The target was the HTH lysR-type domain-containing protein from Kozakia baliensis.

Target sequence: MDTRRLAAFIKVVDVGSVTRAASLLHIAQPALSQQMVALEGEFRQKLLIRSPRGVSLTPAGRALYHHAHIMLRQEAEARRSVSQPGLVVSGEVCVGLAPSSSATSLALPLLRKVRVSGVRTYGTKKVH

Starting antibody Fv (heavy chain H: and light chain L:, each numbered sequentially): VH: QVQLVQSGAEVKKPGASVKVSCKASGYFFDIGPLHWVRQAPGQGLEWIGKIYPDVDYTHFNQKFEDRATLTVDRSTSTVYMELSSLRSEDTAVYYCAKQEFTGLLYWGQGTTVTVSS VL: DIQMTQSPSSLSASVGDRVTITCRTSGNIGNGLAWYQQKPGKAPKLLIYNPDYKADAVPSRFSGSGSGTDYTLTISSLQPEDFATYYCQHHFGESFTFGGGTKVEIK

Predicted complex (target, then binder):
């Protein structure tokens, strides 16, 4: 599942039109339409109801729309957390120092889930 | 949590313009539009329009199309609503609100705009 | 240009009563309907969206239902803190429309 495809799905729903969303995203309308069909195929569910008056959500579409917002917010938070030297973790997760670079990408999601209480590993800055 | 902080109260004369700011904390500009809604004293909510900050696209309630302008400064995560040719009936509290899902989930504290001679 | 009729415009009820507020649209189309609670001097608070999803921290006594042109907000057991004005909001294409509001007073 591609978060860019989820972002496109949200745009289609928010604007209420595949054609207008395609224009705003600077892609061809047939390509965006095919991305929506592919997303529906991935979940084996109709997600969108298309009509002359616009686009709306099926029950499955509403569920995906809700989770897509959560997933994209988490992606943005992860990017911000990684780009901030000296670590200030937004939300409930405190990211510890990771001396081994080869394991960092796999360990980061686990650390977010396991270490919730505000352990301050950066206050000393000597944990090398 | 997204937080929306608006600029302070304004007192204006008829015919003037007002520009209200709405500063967002967090990453809210990546997804979904920001809306402006007003409420005159003792009245209901009235939708003004919305802006998609990521593509700088706007859409307005027809009532406001001629007088309202929405702009964004992505570097400061701030949206601005400007309303021109003010009249006494434009006296209201002006809210910015961030759409999440199909509803307006996060609201600014409101900015009182008073238009009086 | 879809219009919304919210009813009643006001009501009084006792603590523990079941309260139902109705929102009717002039046309059948939209991406969903939302419900808001507003207390005096405060910004509106989202209660319900996609007619039947509850926003975070909204008490279980609040529920939404409906489809097509008729939607309801139900408070199953009214509490003293539920004194407020309630608004429906419909999303039609790119435009948003609010209902006229329902003021709920506690006896």
């Amino acid at each position: 599942m591609d978060t860019r495809r989820l972002a496109a799905f949200i745009k289609v729903v928010d604007v209420g039109s595949v054609t207008r969303a395609a224009s705003l995203l600077h892609i061809a309308q047939p390509a965006l339409s095919q991305q929506m069909v592919a997303l529906e195929g991935e979940f084996r569910q109709k997600l969108l109801i298309r009509s002359p008056r616009g686009v709306s959500l099926t029950p499955a579409g509403r569920a995906l729309y809700h989770h897509a917002h959560i997933m994209l917010r988490q992606e943005a938070e992860a990017r911000r957390s990684v780009s901030q030297p000296g670590l200030v973790v937004s939300g409930e997760v405190c990211v510890g120092l990771a001396p081994s670079s080869s394991a960092t990408s796999l360990a980061l999601p686990l650390l977010r889930k396991v270490r919730v209480s505000g352990v301050r590993t950066y206050g000393t800055k000597k944990v090398h | 949590q997204v937080q929306l902080v608006q600029s302070g109260a304004e007192v204006k004369k008829p015919g003037a313009s007002v520009k209200v700011s709405c500063k967002a904390s967090g990453y809210f500009f990546d997804i979904g539009p920001l809306h402006w809604v007003r409420q005159a004293p003792g009245q209901g909510l009235e939708w003004i329009g919305k802006i998609y900050p990521d593509v700088d696209y706007t859409h307005f309630n027809q009532k406001f199309e001629d007088r309202a302008t929405l702009t964004v400064d992505r570097s400061t995560s701030t949206v601005y609503m400007e309303l021109s040719s003010l009249r006494s009936e434009d006296t209201a509290v002006y809210y910015c609100a961030k759409q999440e899902f199909t509803g307006l989930l996060y609201w600014g504290q409101g900015t009182t705009v008073t238009v009086s001679s | 240009d879809i219009q919304m009729t919210q009813s009643p415009s006001s009501l009084s009820a006792s603590v523990g009563d079941r309260v139902t507020i109705t929102c009717r649209t002039s046309g059948n189309i939209g991406n969903g309907l939302a419900w808001y609670q507003q207390k005096p001097g405060k910004a509106p608070k989202l209660l319900i969206y996609n007619p039947d999803y509850k926003a975070d921290a909204v008490p279980s006594r609040f529920s939404g239902s409906g489809s097509g042109t008729d939607y309801t907000l139900t408070i199953s057991s009214l509490q003293p803190e539920d004194f407020a004005t309630y608004y429906c909001q419909h999303h039609f294409g790119e435009s948003f429309t609010f209902g006229g509001g329902t003021k709920v007073e506690i006896k």

Nothing was measured at the bench, so every structure and binding effect below is a computed prediction.

## Round 1: CDR-H1 and CDR-H3

Once H:D30N, H:E100N and H:F101W were introduced, the Fv became a weaker predicted binder. The mutations removed two negative charges and enlarged an aromatic ring. Neither version could be placed reliably on the target, so no contacts explained the drop, and the start remained the running best.

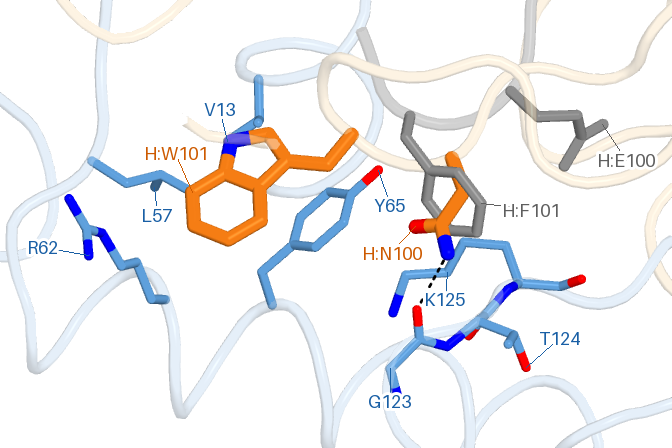
H:F101W and H:E100N near target Val13, Leu57, Arg62 and Tyr65, with old side chains gray, new ones orange and target residues blue. Throughout, dashed lines are the polar contacts of just the one model drawn; the discussion ignores those that don't recur across predictions.

## Round 2: both chains

Predicted engagement of the target by the H:G32R, L:Y49L, L:E94W variant waned. The changes lay in CDR-H1, the light framework and CDR-L3, respectively. The binding mode was still uncertain and no single mutation could be blamed, so all three were discarded.

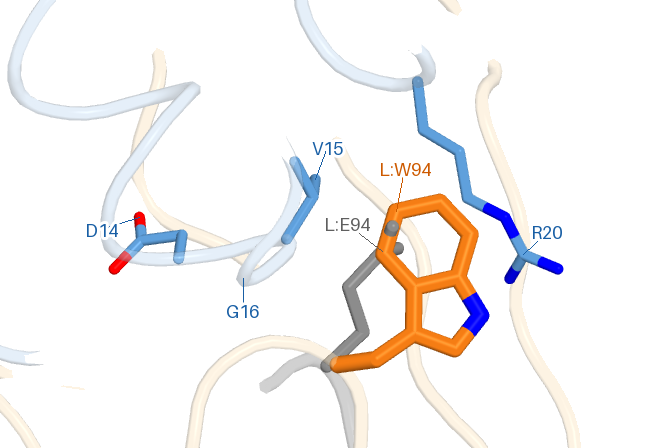
L:E94W near target Asp14, Val15, Gly16 and Arg20, with the old binder laid onto the new pose.

## Round 3: heavy 31

With H:I31L included, the binder was expected to track the running best closely. This CDR-H1 swap only moved the branch point of a hydrophobic side chain. It produced no dependable placement and was not kept.

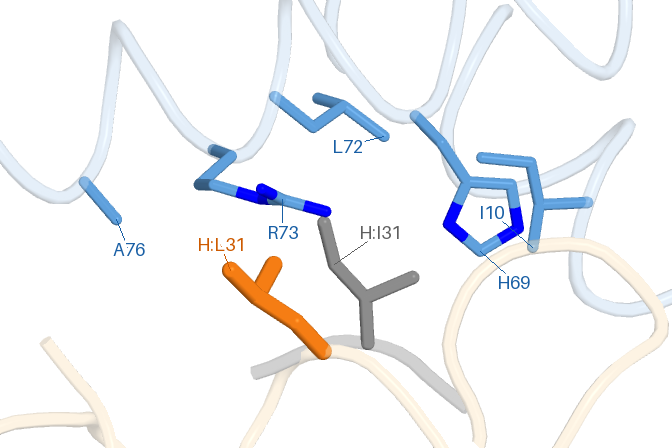
H:I31L near target Ile10, His69 and Leu72.

## Round 4: light 91 and 92

Once L:H91R and L:F92D went into CDR-L3, the Fv became a tighter predicted binder, and the running best. Contacts could now be read. L:Arg91 hydrogen-bonded to the backbone of target Val13 and rested against target Asp14, while L:Asp92 grazed target Arg53. Arginine is a long, positive hydrogen-bond donor, which plausibly suited a backbone carbonyl beside an acid, but the two mutations were never separated.

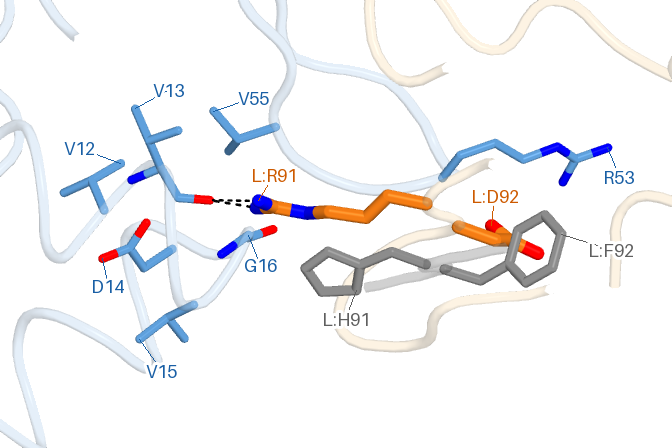
L:H91R and L:F92D near target Val13, Asp14 and Arg53.

## Round 5: heavy 106

Modelled engagement by the H:Y106F variant persisted essentially unchanged. The CDR-H3 tyrosine had made no consistent contact, and phenylalanine only brushed target Arg73. The pose shifted and H:Ile31 met target Leu72, without apparent benefit, so H:Tyr106 stayed.

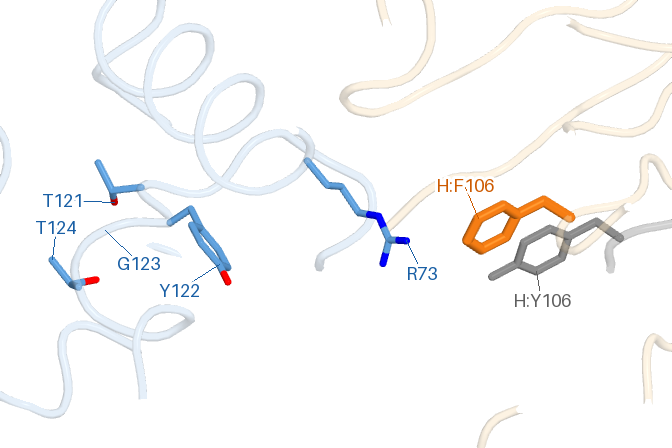
H:Y106F near target Arg73.

## Round 6: heavy 100

With H:E100Y included, the binder was predicted to outbind the running best by a wide margin, and it took over. The CDR-H3 glutamate had only skimmed target Tyr65 and Arg73, whereas tyrosine lay against target Tyr65 and His69. A broad ring probably suited this aromatic helix face better than a carboxylate, which is costly to strip of water.

The neighbours gained too: H:Gln99 hydrogen-bonded to the backbone of target Asp14, and H:Phe101 reached target Val13. H:Tyr57 lost its contact with target Arg20.

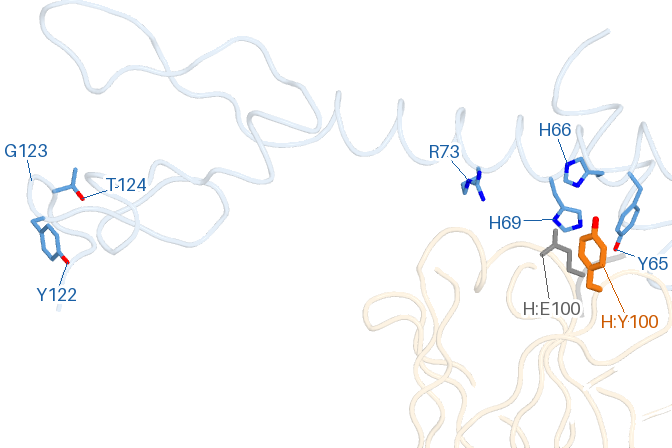
H:E100Y near target Tyr65, His69 and Arg73.

## Round 7: light 94

Once L:E94K was introduced, the Fv became a weaker predicted binder. In CDR-L3, L:Glu94 had leaned on target Arg20 and formed a salt bridge with it. Lysine hardly reached that arginine, and the pose moved. Trading an ion pair for like charges was the likely cost, and the glutamate was retained.

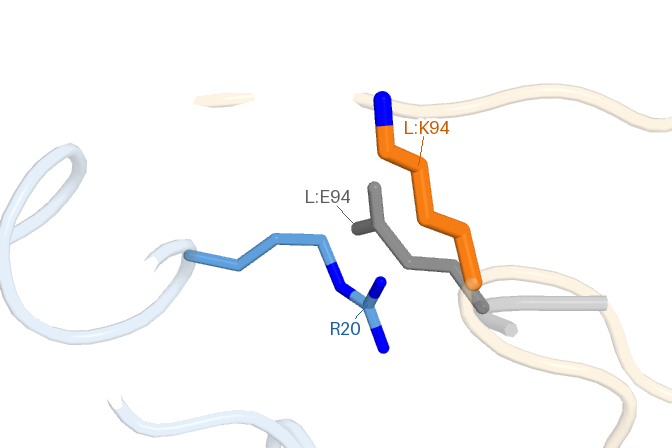
L:E94K near target Arg20.

## Round 8: heavy 101

Predicted engagement by the H:F101Y variant intensified, making it the running best. H:Phe101 had nestled against target Val13, Leu57 and Tyr65, with its backbone hydrogen-bonded to Tyr65. Tyrosine preserved all of that and added a hydrogen bond to the backbone of target Leu57. The hydroxyl probably supplied a polar anchor without sacrificing the ring's fit. The pose also adjusted, returning H:Tyr57 to target Arg20.

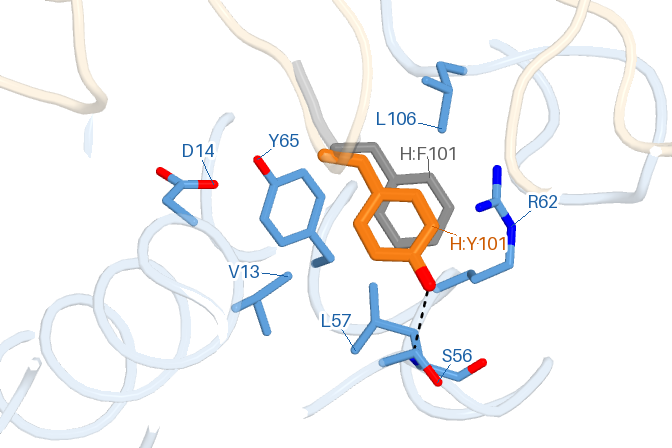
H:F101Y near target Val13, Leu57 and Tyr65, with the old binder laid onto the new pose.

## Round 9: heavy 28, 99 and 101

With H:F28E, H:Q99N and H:Y101I included, the binder was expected to underperform the running best badly. It adopted a different pose. The shorter H:Asn99 lost the bond to target Asp14's backbone and only grazed target His69. H:Ile101 gave up target Val13, Leu57 and both hydrogen bonds, lying instead along target Tyr65, His66 and His69.

In CDR-H1, H:Glu28 made a salt bridge to target Arg73 where phenylalanine had held no stable contact. That apparently could not offset the lost CDR-H3 anchors, though the individual effects were unresolved. The set was dropped.

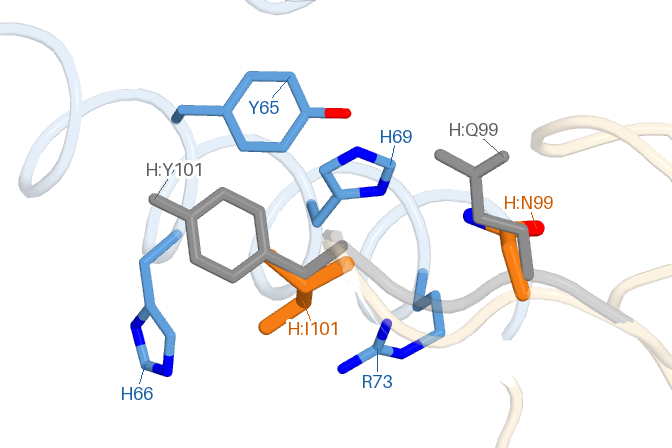
H:Y101I and H:Q99N near target Tyr65, His66 and His69, with the old binder laid onto the new pose.

## Round 10: heavy 31 and 52, light 93

Once H:I31L, H:Y52F and L:G93R were introduced, the Fv became a tighter predicted binder, and all three were carried forward. H:Leu31 kept isoleucine's contacts with target Ile10 and His69 and added Leu72. In CDR-H2, H:Phe52 kept tyrosine's contacts with target Lys11 and Val15 and added Asp14.

L:Gly93 had merely brushed target Val15. L:Arg93 hydrogen-bonded to the backbone of target Pro52 and lay against target Arg53, bonding to it backbone to backbone despite their like charges. In the shifted pose, L:Asp92 formed a salt bridge with that arginine, perhaps easing the repulsion. L:Ile2 also met it, and L:Arg91 bonded to target Val55's backbone. H:Tyr27 lost its packing and hydrogen bonds with target His69.

No mutation could be credited alone. H:I31L had been neutral in round 3, but that was before the binder had a settled placement.

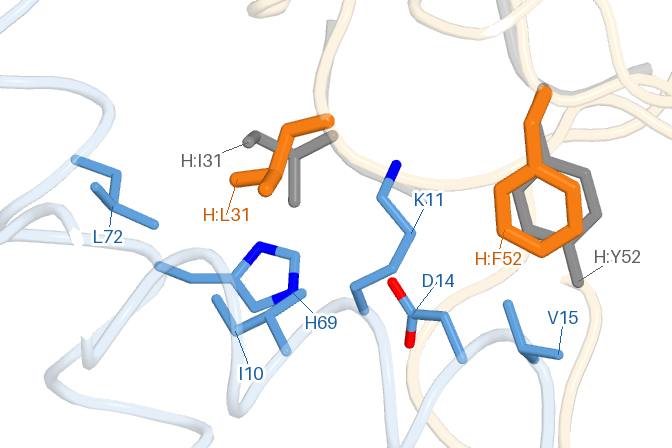
H:Y52F and H:I31L near target Ile10, Lys11, Asp14, Val15, His69 and Leu72.

## Round 11: light 54

Computed engagement by the L:K54L variant held about level. Although the pose moved, neither residue at this CDR-L2 position touched the target consistently, which probably explained why the charge mattered little. Lysine stayed.

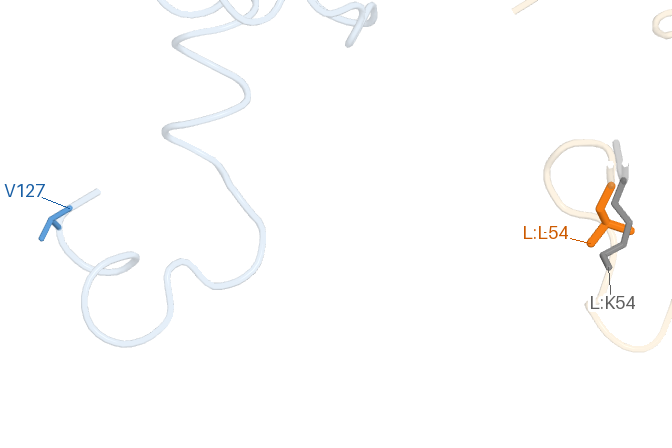
L:K54L with target Val127.

## Round 12: light 30

With L:G30I included, the binder was expected to keep pace with the running best. Glycine had made no lasting contact from CDR-L1, while isoleucine, in a shifted pose, covered target Ser51, Gly54, Val55 and Ser56. This largely small, polar patch may have offered little hydrophobic reward. The mutation was not adopted.

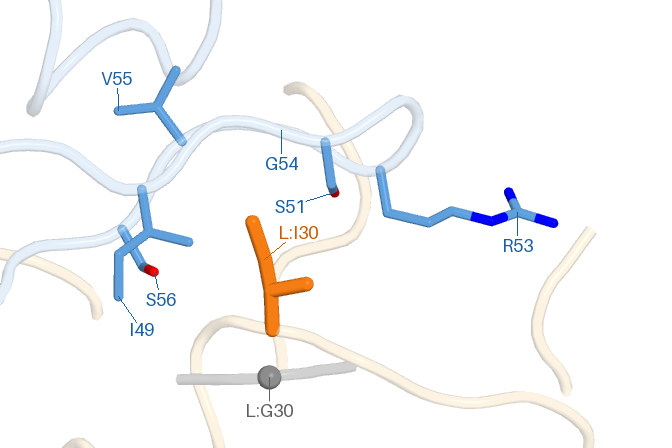
L:G30I near target Ser51, Gly54, Val55 and Ser56.

## Round 13: light 30 and 32

Once L:G30I and L:G32N were introduced together, the Fv became neither a tighter nor a weaker predicted binder. Both replaced glycines that lacked stable contacts. L:Ile30 covered the same patch plus target Ile49, and its backbone bonded to target Ser56. L:Asn32 touched that serine and hydrogen-bonded to target Val55's backbone.

As the pose shifted, H:Phe28 met target Arg73 and H:Lys50 bonded to target Val15's backbone. However, H:Tyr101 lost target Val13 and traded its bond to target Leu57's backbone for one to Arg62's. Gains and losses may have cancelled, and the pair was set aside.

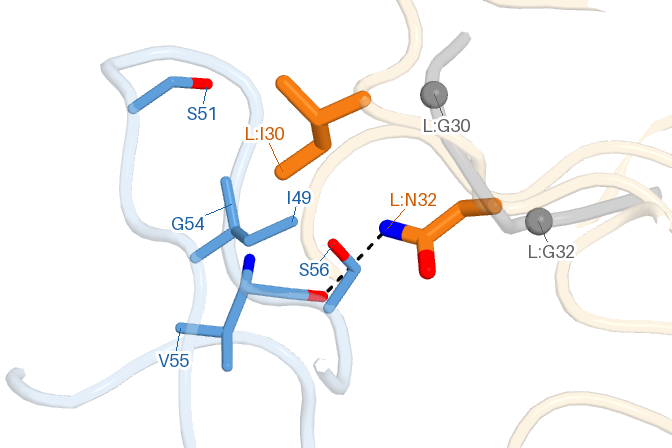
L:G30I and L:G32N near target Ile49, Ser51, Val55 and Ser56.

## Round 14: heavy 32 and light 30

Modelled engagement by the H:G32S, L:G30I variant was much as before. Serine, like glycine, only skimmed target Asp14. The pose shifted and L:Ile30 made its round 12 contacts, again without a clear return. Neither was kept.

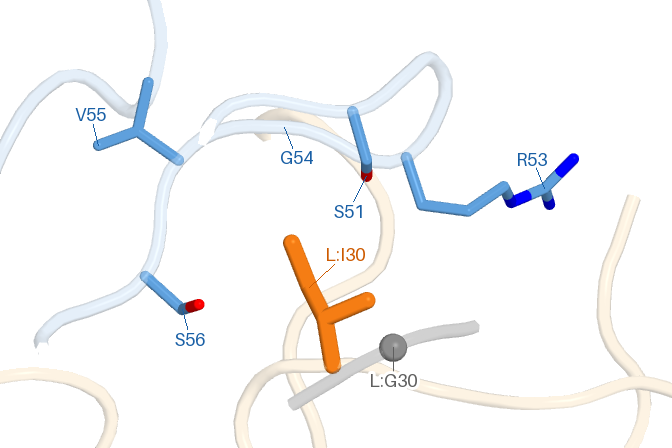
L:G30I near target Ser51, Gly54, Val55 and Ser56.

## Round 15: light 53

With L:Y53S included, the binder was predicted to stay close to the running best. The CDR-L2 tyrosine had rested on target Arg62 and hydrogen-bonded to it, whereas serine scarcely reached it in the shifted pose. That interaction apparently contributed little net strength, but with nothing gained, tyrosine remained.

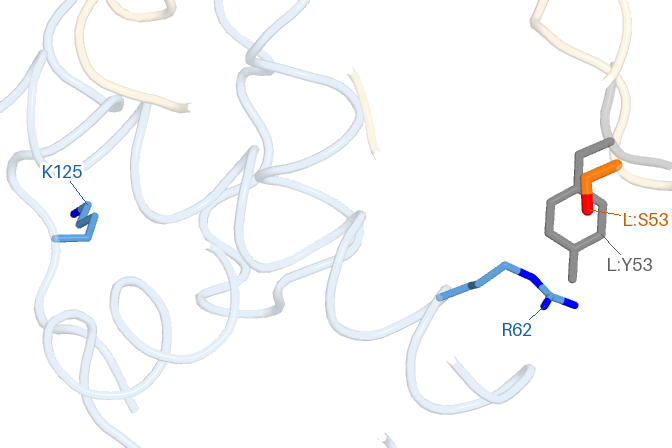
L:Y53S near target Arg62.

## Round 16: heavy 32

Once H:G32S was introduced alone, predicted binding became neither tighter nor weaker. The pose moved, but serine had the same glancing contact with target Asp14 as glycine, consistent with round 14. It was not retained.

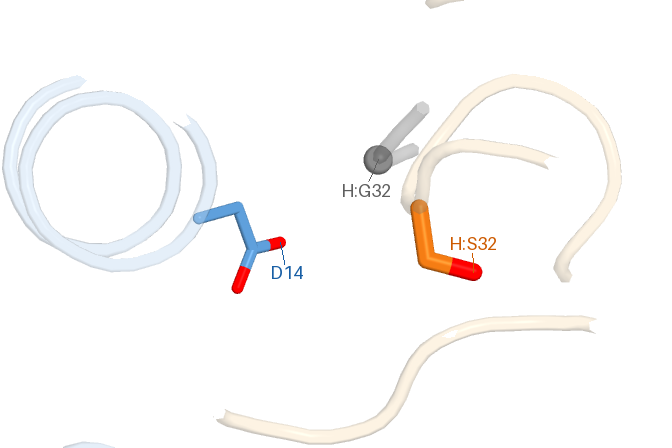
H:G32S near target Asp14.

## The resulting design

The overall best was the round 10 design, carrying H:I31L, H:Y52F, H:E100Y, H:F101Y, L:H91R, L:F92D and L:G93R. It was predicted to bind far better than the start, with a confidently modelled interface.

Final sequence: VH: QVQLVQSGAEVKKPGASVKVSCKASGYFFDLGPLHWVRQAPGQGLEWIGKIFPDVDYTHFNQKFEDRATLTVDRSTSTVYMELSSLRSEDTAVYYCAKQYYTGLLYWGQGTTVTVSS VL: DIQMTQSPSSLSASVGDRVTITCRTSGNIGNGLAWYQQKPGKAPKLLIYNPDYKADAVPSRFSGSGSGTDYTLTISSLQPEDFATYYCQHRDRESFTFGGGTKVEIK

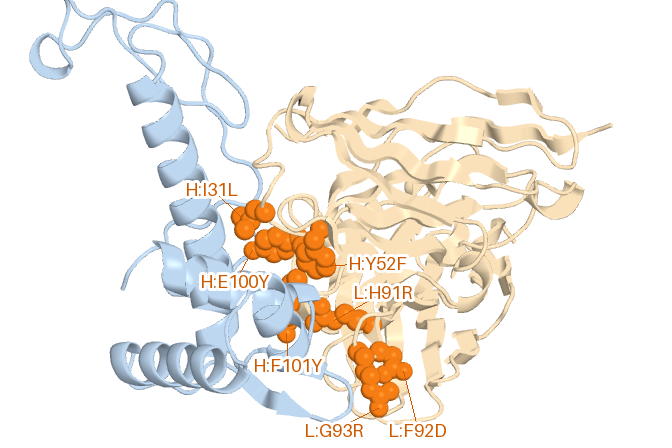
The final complex, with the target pale blue, the binder pale orange and side chains that differ from the start as orange spheres.

The predictions favored two tyrosines in CDR-H3, each supported by a single mutation: H:Tyr100 against target Tyr65 and His69, and H:Tyr101 against target Val13, Leu57 and Tyr65, bonded to Leu57's backbone. They also favored an acid at L:94 facing target Arg20.

Other preferences came from grouped changes and were less certain. L:Arg91 and H:Gln99 supplied long hydrogen-bond donors to the target backbone around Val13 and Asp14, while L:Asp92 and L:Arg93 held the target's Pro52–Arg53 loop. Hydrophobic H:Leu31 covered target Ile10 and Leu72, and H:Phe52 covered target Lys11, Asp14 and Val15. H:Asp54 paired with target Lys11 and H:Tyr57 bonded to target Arg20, though neither was varied.

The predictions argued against a positive charge at L:94 and against the combination that shortened H:99 and removed the ring at H:101. Extra contacts from CDR-L1 and the substitutions tried in CDR-L2 brought no clear predicted gain.